# Point mutations in a minibinder against a Bacillota topology modulation protein

The target was a topology modulation protein from Bacillota, or possibly one domain of it.

Target sequence: MKKVLVIGCPGTGKSTFSSRLSKESGLPVIHLDSFYWKPGWISCSNQEFDEILKNLLLQETYIMDGNYGRTLDFRIPFADTVYFFDFPRYLCLYRVIKRTIWNHGTTGEYMGKDCPESIDYKFIKSVWNFRKNQRMRIIKVLEKYKGSKNIVIFRKPKEVNNYFKSFSK

Starting binder sequence: MTAEEELKEFIKVASKQFDKDYKKDPGEFWNELFPGLSESQAKAKFLYIAGSIFRFLLELIENE

The predicted pose of the binder on its target:
Amino acid sequence: MKKVLVIGCPGTGKSTFSSRLSKESGLPVIHLDSFYWKPGWISCSNQEFDEILKNLLLQETYIMDGNYGRTLDFRIPFADTVYFFDFPRYLCLYRVIKRTIWNHGTTGEYMGKDCPESIDYKFIKSVWNFRKNQRMRIIKVLEKYKGSKNIVIFRKPKEVNNYFKSFSK
Amino acid sequence: MTAEEELKEFIKVASKQFDKDYKKDPGEFWNELFPGLSESQAKAKFLYIAGSIFRFLLELIENE
Repeated sequence: MKKVLVIGCPGTGKSTFSSRLSKESGLPVIHLDSFYWKPGWISCSNQEFDEILKNLLLQETYIMDGNYGRTLDFRIPFADTVYFFDFPRYLCLYRVIKRTIWNHGTTGEYMGKDCPESIDYKFIKSVWNFRKNQRMRIIKVLEKYKGSKNIVIFRKPKEVNNYFKSFSK
Repeated sequence: MTAEEELKEFIKVASKQFDKDYKKDPGEFWNELFPGLSESQAKAKFLYIAGSIFRFLLELIENE
């Protein structure tokens, strides 16, 4: 295992998984979000992001964390292992909504009627639209590589926990 | 599964987990969720946040 992709629905714990896999494997993590977003939450153009990806893919080892489905066909040929977080949309929504509410509680301020305006509706919408916009494309690409790459699909949180239990044995 | 069926499953999961977390420590639940608020204030904040999120989700369903 040298070149790993971690992909899937937003809010599934991909970053936590990537960090833990890095500890277990010794592979470095590349968080694509850290390259996609410029200061001030300004995103890259498609051309800018594609150039960044080309350079990142020259590295000999990585755990590349980030869905970015438009680029998947470009990234998969380089990978030996793919982890796909394919949770049902209702579980993804639950995890995102819970985190949204918890983050409001940890600000240390009573927000009153202003709380709704600070909610990250973009993120919730991206979770809602993942099945329509991304999931079918991911499945189609993964099927092309089923026999040639190590593909691990997690359909629920319990499967992720069980996966790491085999490492501790 | 339709968007509406998925929202029903979300409500089931969220309700079950809320019940579990609340029953674990009813005296501290609201303070852990929203530190520094009275129980009454914490409930009001929860209703504002949850209500806003539900309204947003219903709009997403209607626009599908």

Every structure and binding outcome described here was predicted by computation, not measured.

Mutant 1. Carrying Ile53 to Trp, the binder was predicted to bind worse than the parent, meaning the best design so far. Ile53, on the binder's third helix, had nestled against the target's Ile97, Ile119 and Ile124. The mutant could not be placed reliably on the target, perhaps because an indole ring was too bulky for this aliphatic cluster.

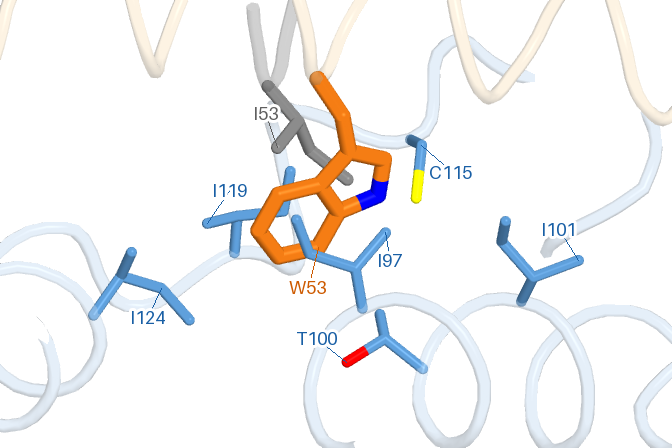
Ile53 to Trp, with the old side chain in gray, the new one in orange, and target residues including Ile97, Ile119 and Ile124 in blue. In every panel, a dashed line is a polar contact in that particular model; the description keeps to bonds found in a majority of the models.

Mutant 2. Predicted binding dropped with Ala3 to Tyr. Near the start of the first helix, the alanine's methyl group had rested on the target's Trp128. With tyrosine, the binding mode became uncertain. Two aromatic rings can stack well, but a spot suited to a methyl group may have had no room for a ring.

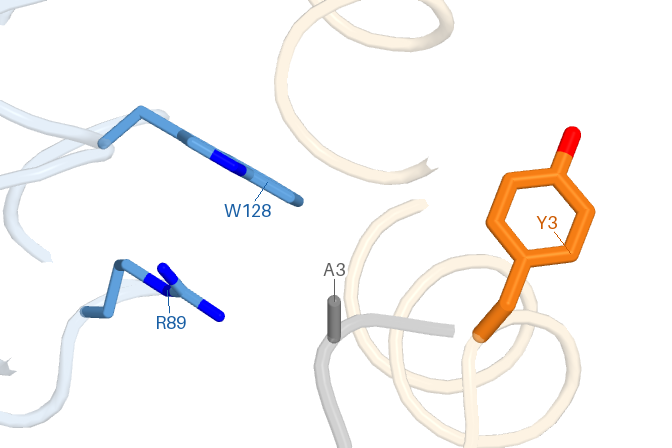
Ala3 to Tyr, overlaid on the earlier design's pose, beside target Arg89 and Trp128.

Mutant 3. The prediction placed Phe56 to Glu below the parent. Phe56, on the third helix, had lain against the target's Tyr121, Ile124 and Lys125. Glutamate might in principle have paired with the lysine, but no dependable complex emerged. Trading a broad nonpolar face for a charge that prefers water was the likely cost.

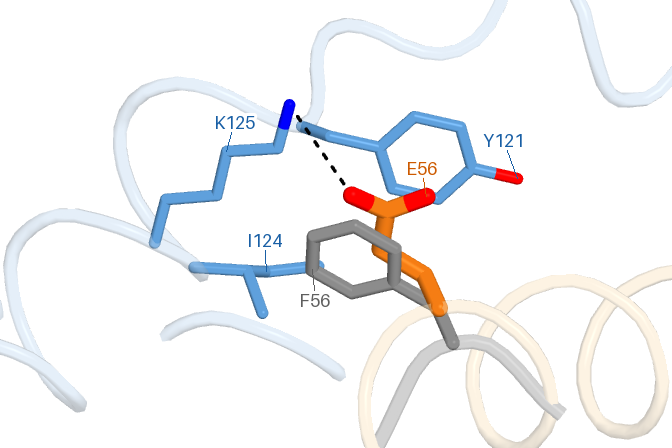
Phe56 to Glu, with target Tyr121, Ile124 and Lys125.

Mutant 4. According to the model, Phe56 to Met likely diminished binding. Methionine kept the position hydrophobic, yet the binder's placement was again doubtful. This suggested that the target's Tyr121, Ile124 and Lys125 needed more than an oily neighbor, and that a flexible chain could not replace a flat, rigid ring.

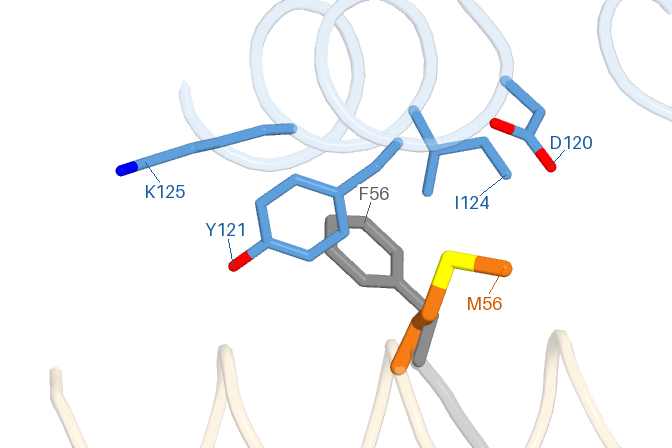
Phe56 to Met, with target Asp120, Tyr121, Ile124 and Lys125.

Mutant 5. With Asp21 to Gly, the binder was expected to bind about as well as the parent, which was retained. Asp21, on the first helix, had only grazed the target's Lys98, and glycine made no lasting contact. The binder's Glu64 also lost its hydrogen bond to the target's Trp128. Neither interaction appeared to matter much in this parent.

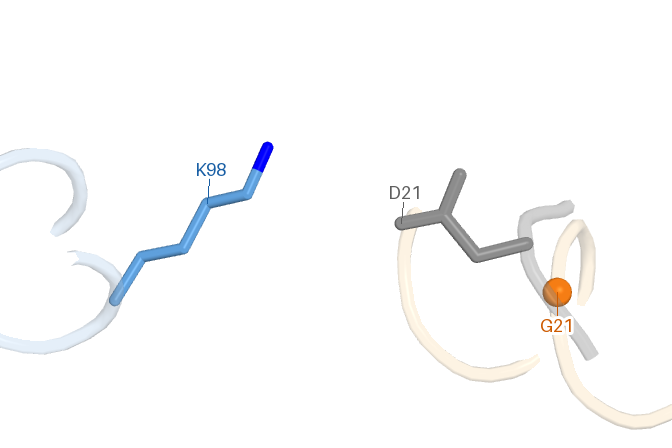
Asp21 to Gly, near target Lys98.

Mutant 6. Modelled binding fell when Phe56 was changed to Ala. Alanine suits a helix, but its methyl group could hardly cover what the ring had covered on the target's Tyr121, Ile124 and Lys125. No trustworthy arrangement of the two proteins was found, consistent with the loss of an anchor.

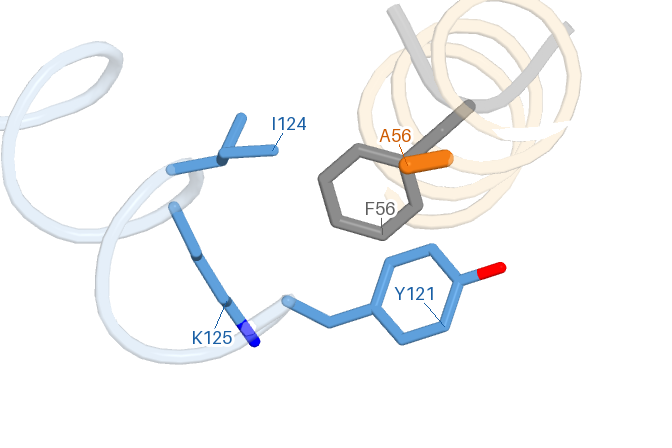
Phe56 to Ala, with target Tyr121, Ile124 and Lys125.

Mutant 7. Leu60 to Tyr ranked below the parent in predicted binding. One helical turn beyond Phe56, Leu60 had fitted against the target's Lys125 and Trp128. The mutant had no clear binding mode. Tyrosine's longer, stiffer side chain and polar tip may have been hard to accommodate where leucine had sat.

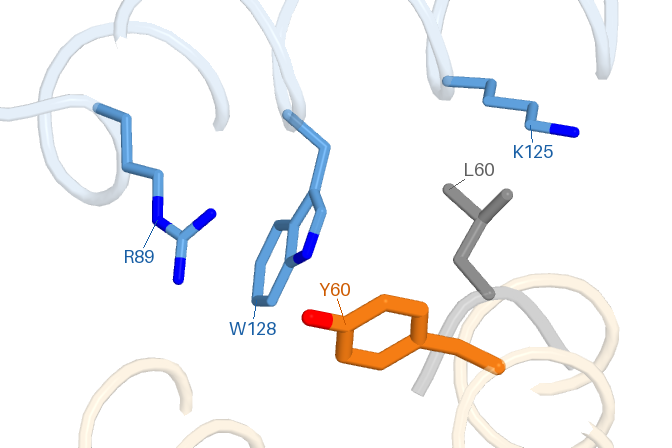
Leu60 to Tyr, with target Arg89, Lys125 and Trp128.

Mutant 8. The model indicated that Glu6 to Leu likely weakened binding. Glu6, on the first helix, had leaned on the target's Arg89 and formed salt bridges with both Arg89 and Arg131. Leucine could offer packing but no negative charge to these arginines, which plausibly explained why the complex became uncertain.

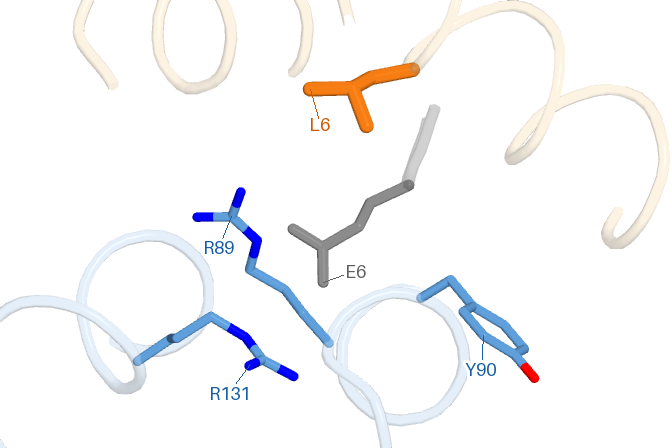
Glu6 to Leu, overlaid on the earlier design's pose, with target Arg89, Tyr90 and Arg131.

Mutant 9. Carrying Glu32 to Lys, the binder was predicted to bind far better, and it became the new parent. This second-helix position only brushed the target's Trp102, both before and after. Elsewhere, the binder's Val13 lost contact with the target's Leu91, and the binder's Glu64 lost its hydrogen bond to the target's Trp128. The contacts did not explain the gain, although reversing a charge could have altered electrostatics within the binder or across the interface.

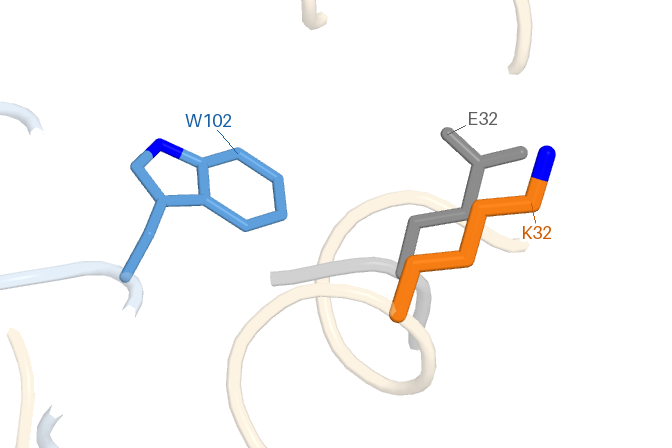
Glu32 to Lys, near target Trp102.

Mutant 10. Predicted binding dropped steeply with Phe56 to Val. Valine still reached the target's Tyr121 but no longer its Ile124 or Lys125. The binder's Phe46 and Leu57 also came away from the target's Ile101 and Ile97, respectively. Together with the glutamate, methionine and alanine mutants, this implied that the ring helped seat the whole third helix.

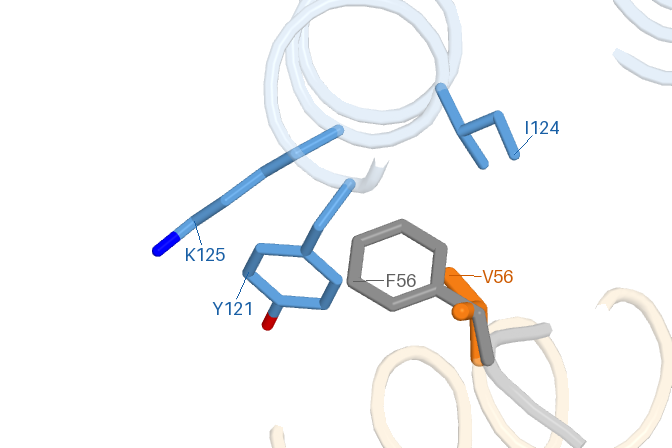
Phe56 to Val, with target Tyr121, Ile124 and Lys125.

Mutant 11. The prediction put Glu6 to Asp above the parent, and the mutation was carried forward alongside Lys32. Aspartate kept the packing against the target's Arg89 and the salt bridges to its Arg89 and Arg131, so the contacts alone did not account for the improvement. Being one methylene shorter, it may have held the same charge in place with less flexibility to give up.

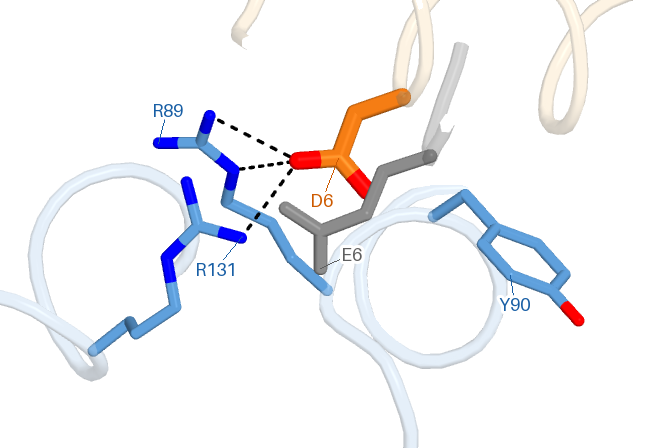
Glu6 to Asp, with target Arg89, Tyr90 and Arg131.

Mutant 12. By the model's account, Ala14 to Lys likely diminished binding greatly. Ala14, on the first helix, had sat against the target's Tyr94, and the mutant could not be positioned with any certainty. A long, charged side chain probably crowded this close contact, and the target's nearby Lys98 may have repelled it.

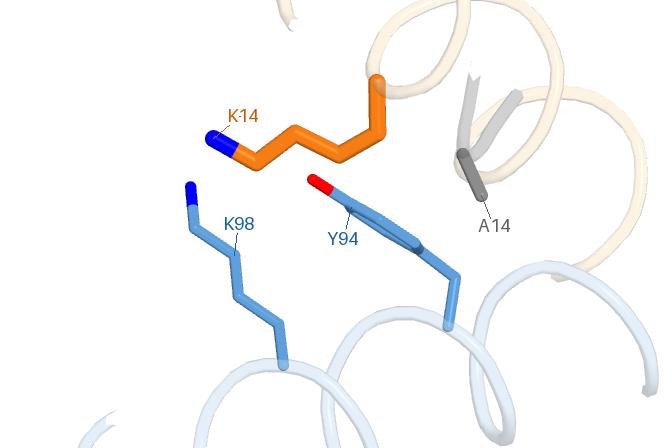
Ala14 to Lys, overlaid on the earlier design's pose, with target Tyr94 and Lys98.

Mutant 13. With Asp6 to Asn, the binder was expected to bind far worse than the parent. The neutral amide gave up the salt bridges to the target's Arg89 and Arg131, instead touching and hydrogen bonding to its Tyr90. The binder's Ala3, Val13 and Phe34 lost contacts with the target's Trp128, Tyr94 and His104, respectively, and new contacts by the binder's Asp21 and Ile53 did not compensate. Because asparagine and aspartate are nearly the same size, the result pointed to charge as the requirement, as leucine had suggested.

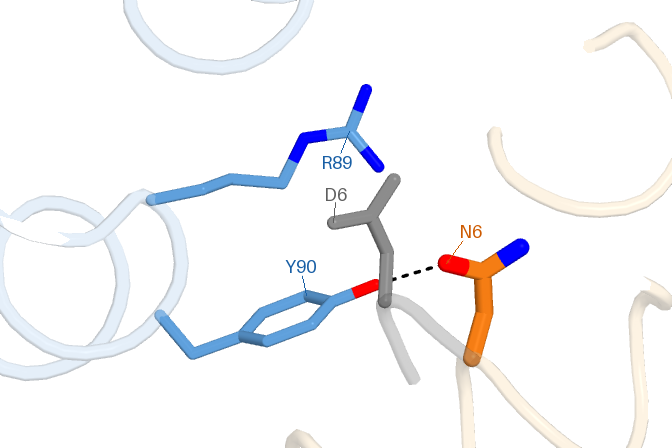
Asp6 to Asn, with the old binder overlaid on the new pose, beside target Arg89 and Tyr90.

Mutant 14. Computed binding fell sharply with Glu64 to Leu. The binder's C-terminal residue, just beyond the third helix, had formed a salt bridge with the target's Arg89 and rested on its Trp128. Leucine held on to neither. Farther off, the binder's Phe34, Ser52 and Ile53 lost contacts with the target's His104, Pro116 and Ile101, respectively. The acidic side chain seemed to have tethered this end of the binder.

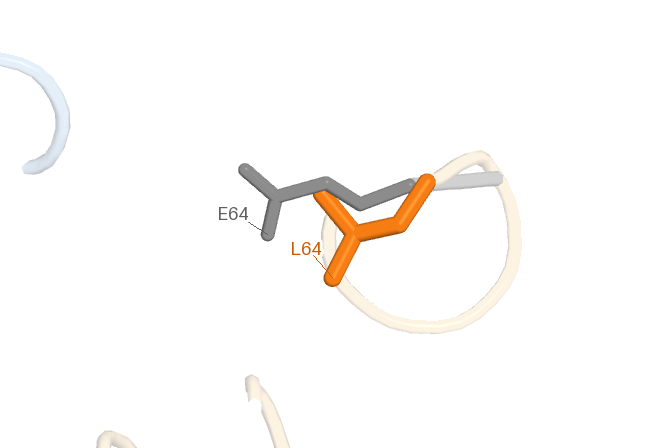
Glu64 to Leu, with the old binder overlaid on the new pose and no target residue near enough to draw.

Mutant 15. Tyr48 to His came out about level with the parent in predicted binding and was not adopted. Tyr48, on the third helix, had lain against the target's Pro116. The smaller, more polar histidine made no stable contact, and the binder's Ser52 also left the proline. Aromatic rings often pack well on proline, but this pairing apparently contributed little.

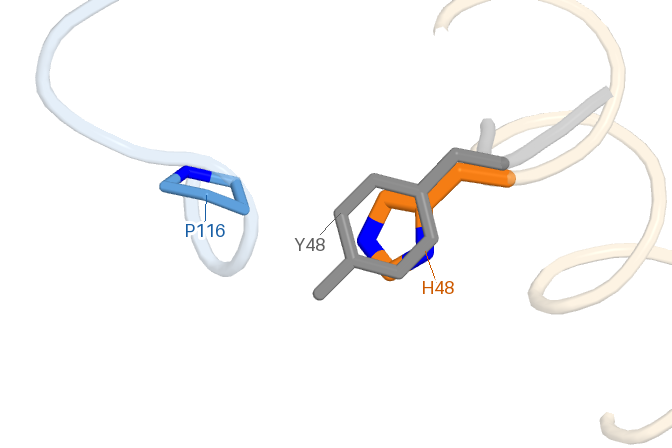
Tyr48 to His, near target Pro116.

Mutant 16. The model suggested that Gln17 to Glu likely weakened binding a great deal. Gln17, on the first helix, had packed against the target's Tyr94. Glutamate touched both that residue and the target's Leu91, while the binder's Leu33 gained contact with the target's Ile101. However, the binder's Ala3 left the target's Trp128, and its Phe34 and Lys45 lost packing and a backbone hydrogen bond, respectively, with the target's His104. An unpaired charge against a largely nonpolar surface may have shifted the binder.

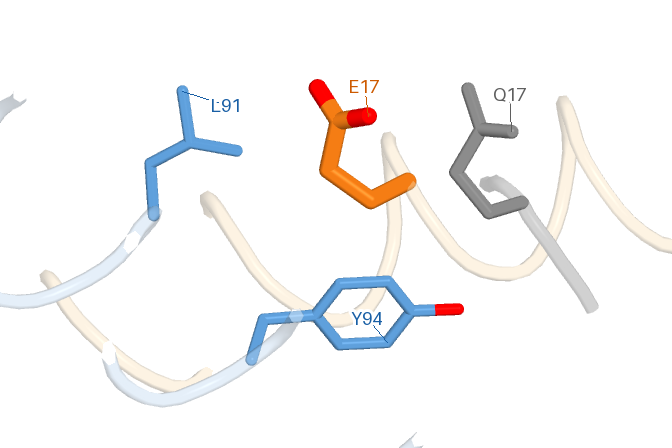
Gln17 to Glu, with target Leu91 and Tyr94.

Mutant 17. Carrying Asp21 to Ser, the binder was predicted to bind far worse than the parent. By this stage Asp21 formed a salt bridge with the target's Lys98, which neutral serine could not reproduce, and the mutant had no reliable binding mode. Glycine had been tolerated when the aspartate scarcely reached the lysine, so the value of this charge probably depended on the parent in which it was tested.

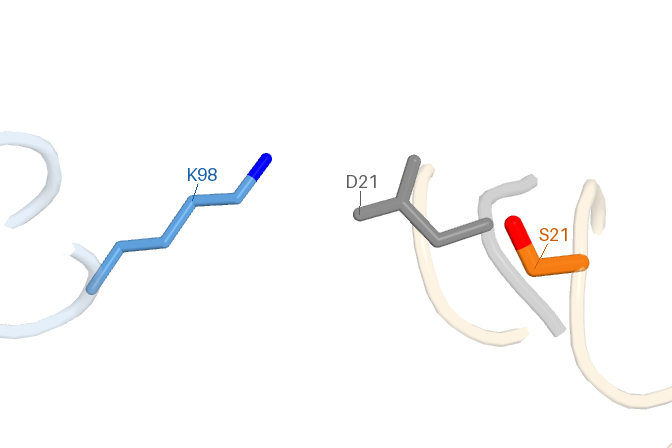
Asp21 to Ser, overlaid on the earlier design's pose, near target Lys98.

Mutant 18. Predicted binding rose with Ile61 to Val, and this mutant became the parent. Near the end of the third helix, valine packed on the target's Trp128 as isoleucine had. The binder's Asp6 now also touched that tryptophan, and the binder's Glu64 regained its hydrogen bond to it. Removing one methyl group may have let these residues settle more closely around the indole.

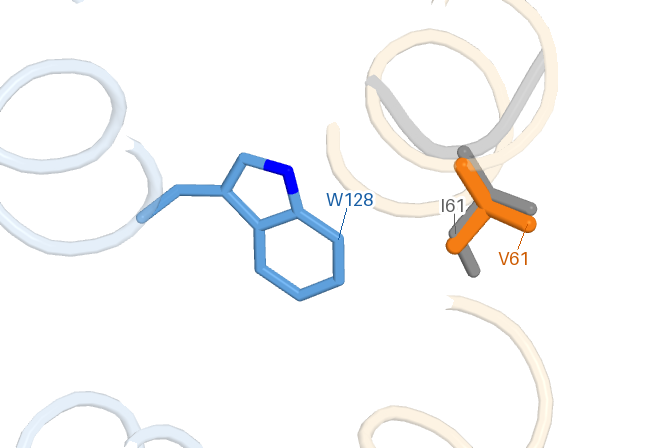
Ile61 to Val, beside target Trp128.

Mutant 19. The prediction placed Gln17 to Phe far below the parent. Phenylalanine kept the contact with the target's Tyr94 and added its Leu91. The binder's Phe10 gained contact with the target's Tyr90, but the binder's Ile53 lost the target's Ile101. Both replacements for Gln17 had thus reached Leu91 while loosening contacts elsewhere, suggesting that extra bulk, like charge, disturbed how the binder sat.

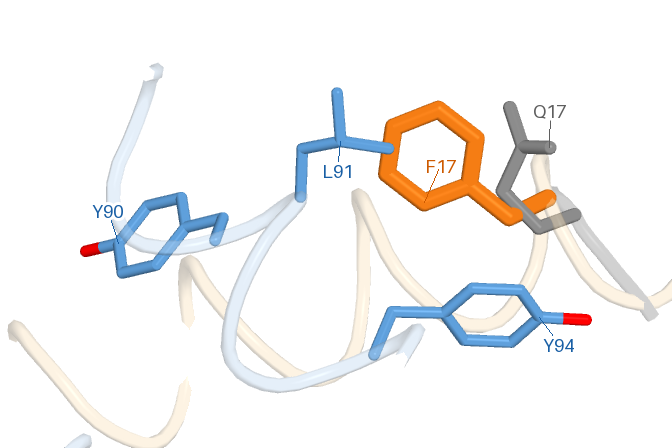
Gln17 to Phe, with the old binder overlaid on the new pose, beside target Tyr90, Leu91 and Tyr94.

The best design overall was mutant 18, which combined Glu32 to Lys, Glu6 to Asp and Ile61 to Val. It was predicted to bind far better than the starting binder, and its interface was modelled with confidence.

Final binder sequence: MTAEEDLKEFIKVASKQFDKDYKKDPGEFWNKLFPGLSESQAKAKFLYIAGSIFRFLLELVENE

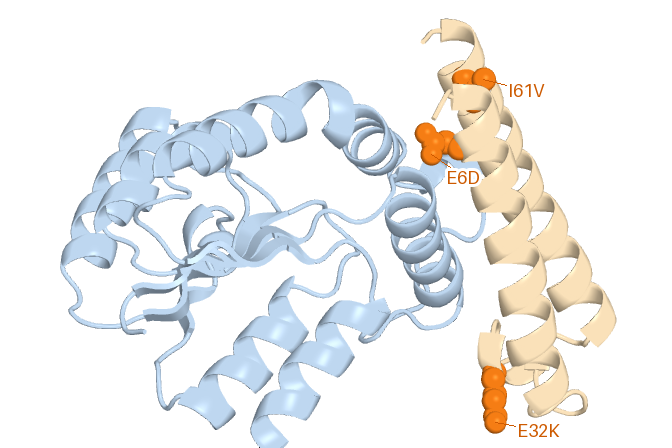
The final complex, with the target in pale blue, the binder in pale orange and the side chains that differ from the start as orange spheres.

The predictions favored a binder that covered the target's nonpolar surface with closely fitted side chains. On the binder's third helix, that meant isoleucine at 53 against the target's Ile97, Ile101 and Ile119, phenylalanine at 56 across its Tyr121, Ile124 and Lys125, and leucine at 60 and valine at 61 against its Trp128. On the first helix, alanine suited positions 3 and 14, and neutral glutamine suited 17. The binder's Phe10 also lay on the target's Leu93, Tyr94 and Ile97, although it was never mutated.

Around this surface, the predictions favored acidic partners for the target's basic residues: aspartate at binder position 6 for Arg89 and Arg131, glutamate at 64 for Arg89 and, in the later designs, aspartate at 21 for Lys98. Lysine was strongly preferred to glutamate at binder position 32, for reasons that remained unclear, while position 48 tolerated histidine.

The changes to avoid, by these predictions, were enlarging the snugly placed side chains at binder positions 3, 14, 53 and 60, removing the ring at 56, neutralizing an acid engaged in a salt bridge, and adding charge or bulk at 17.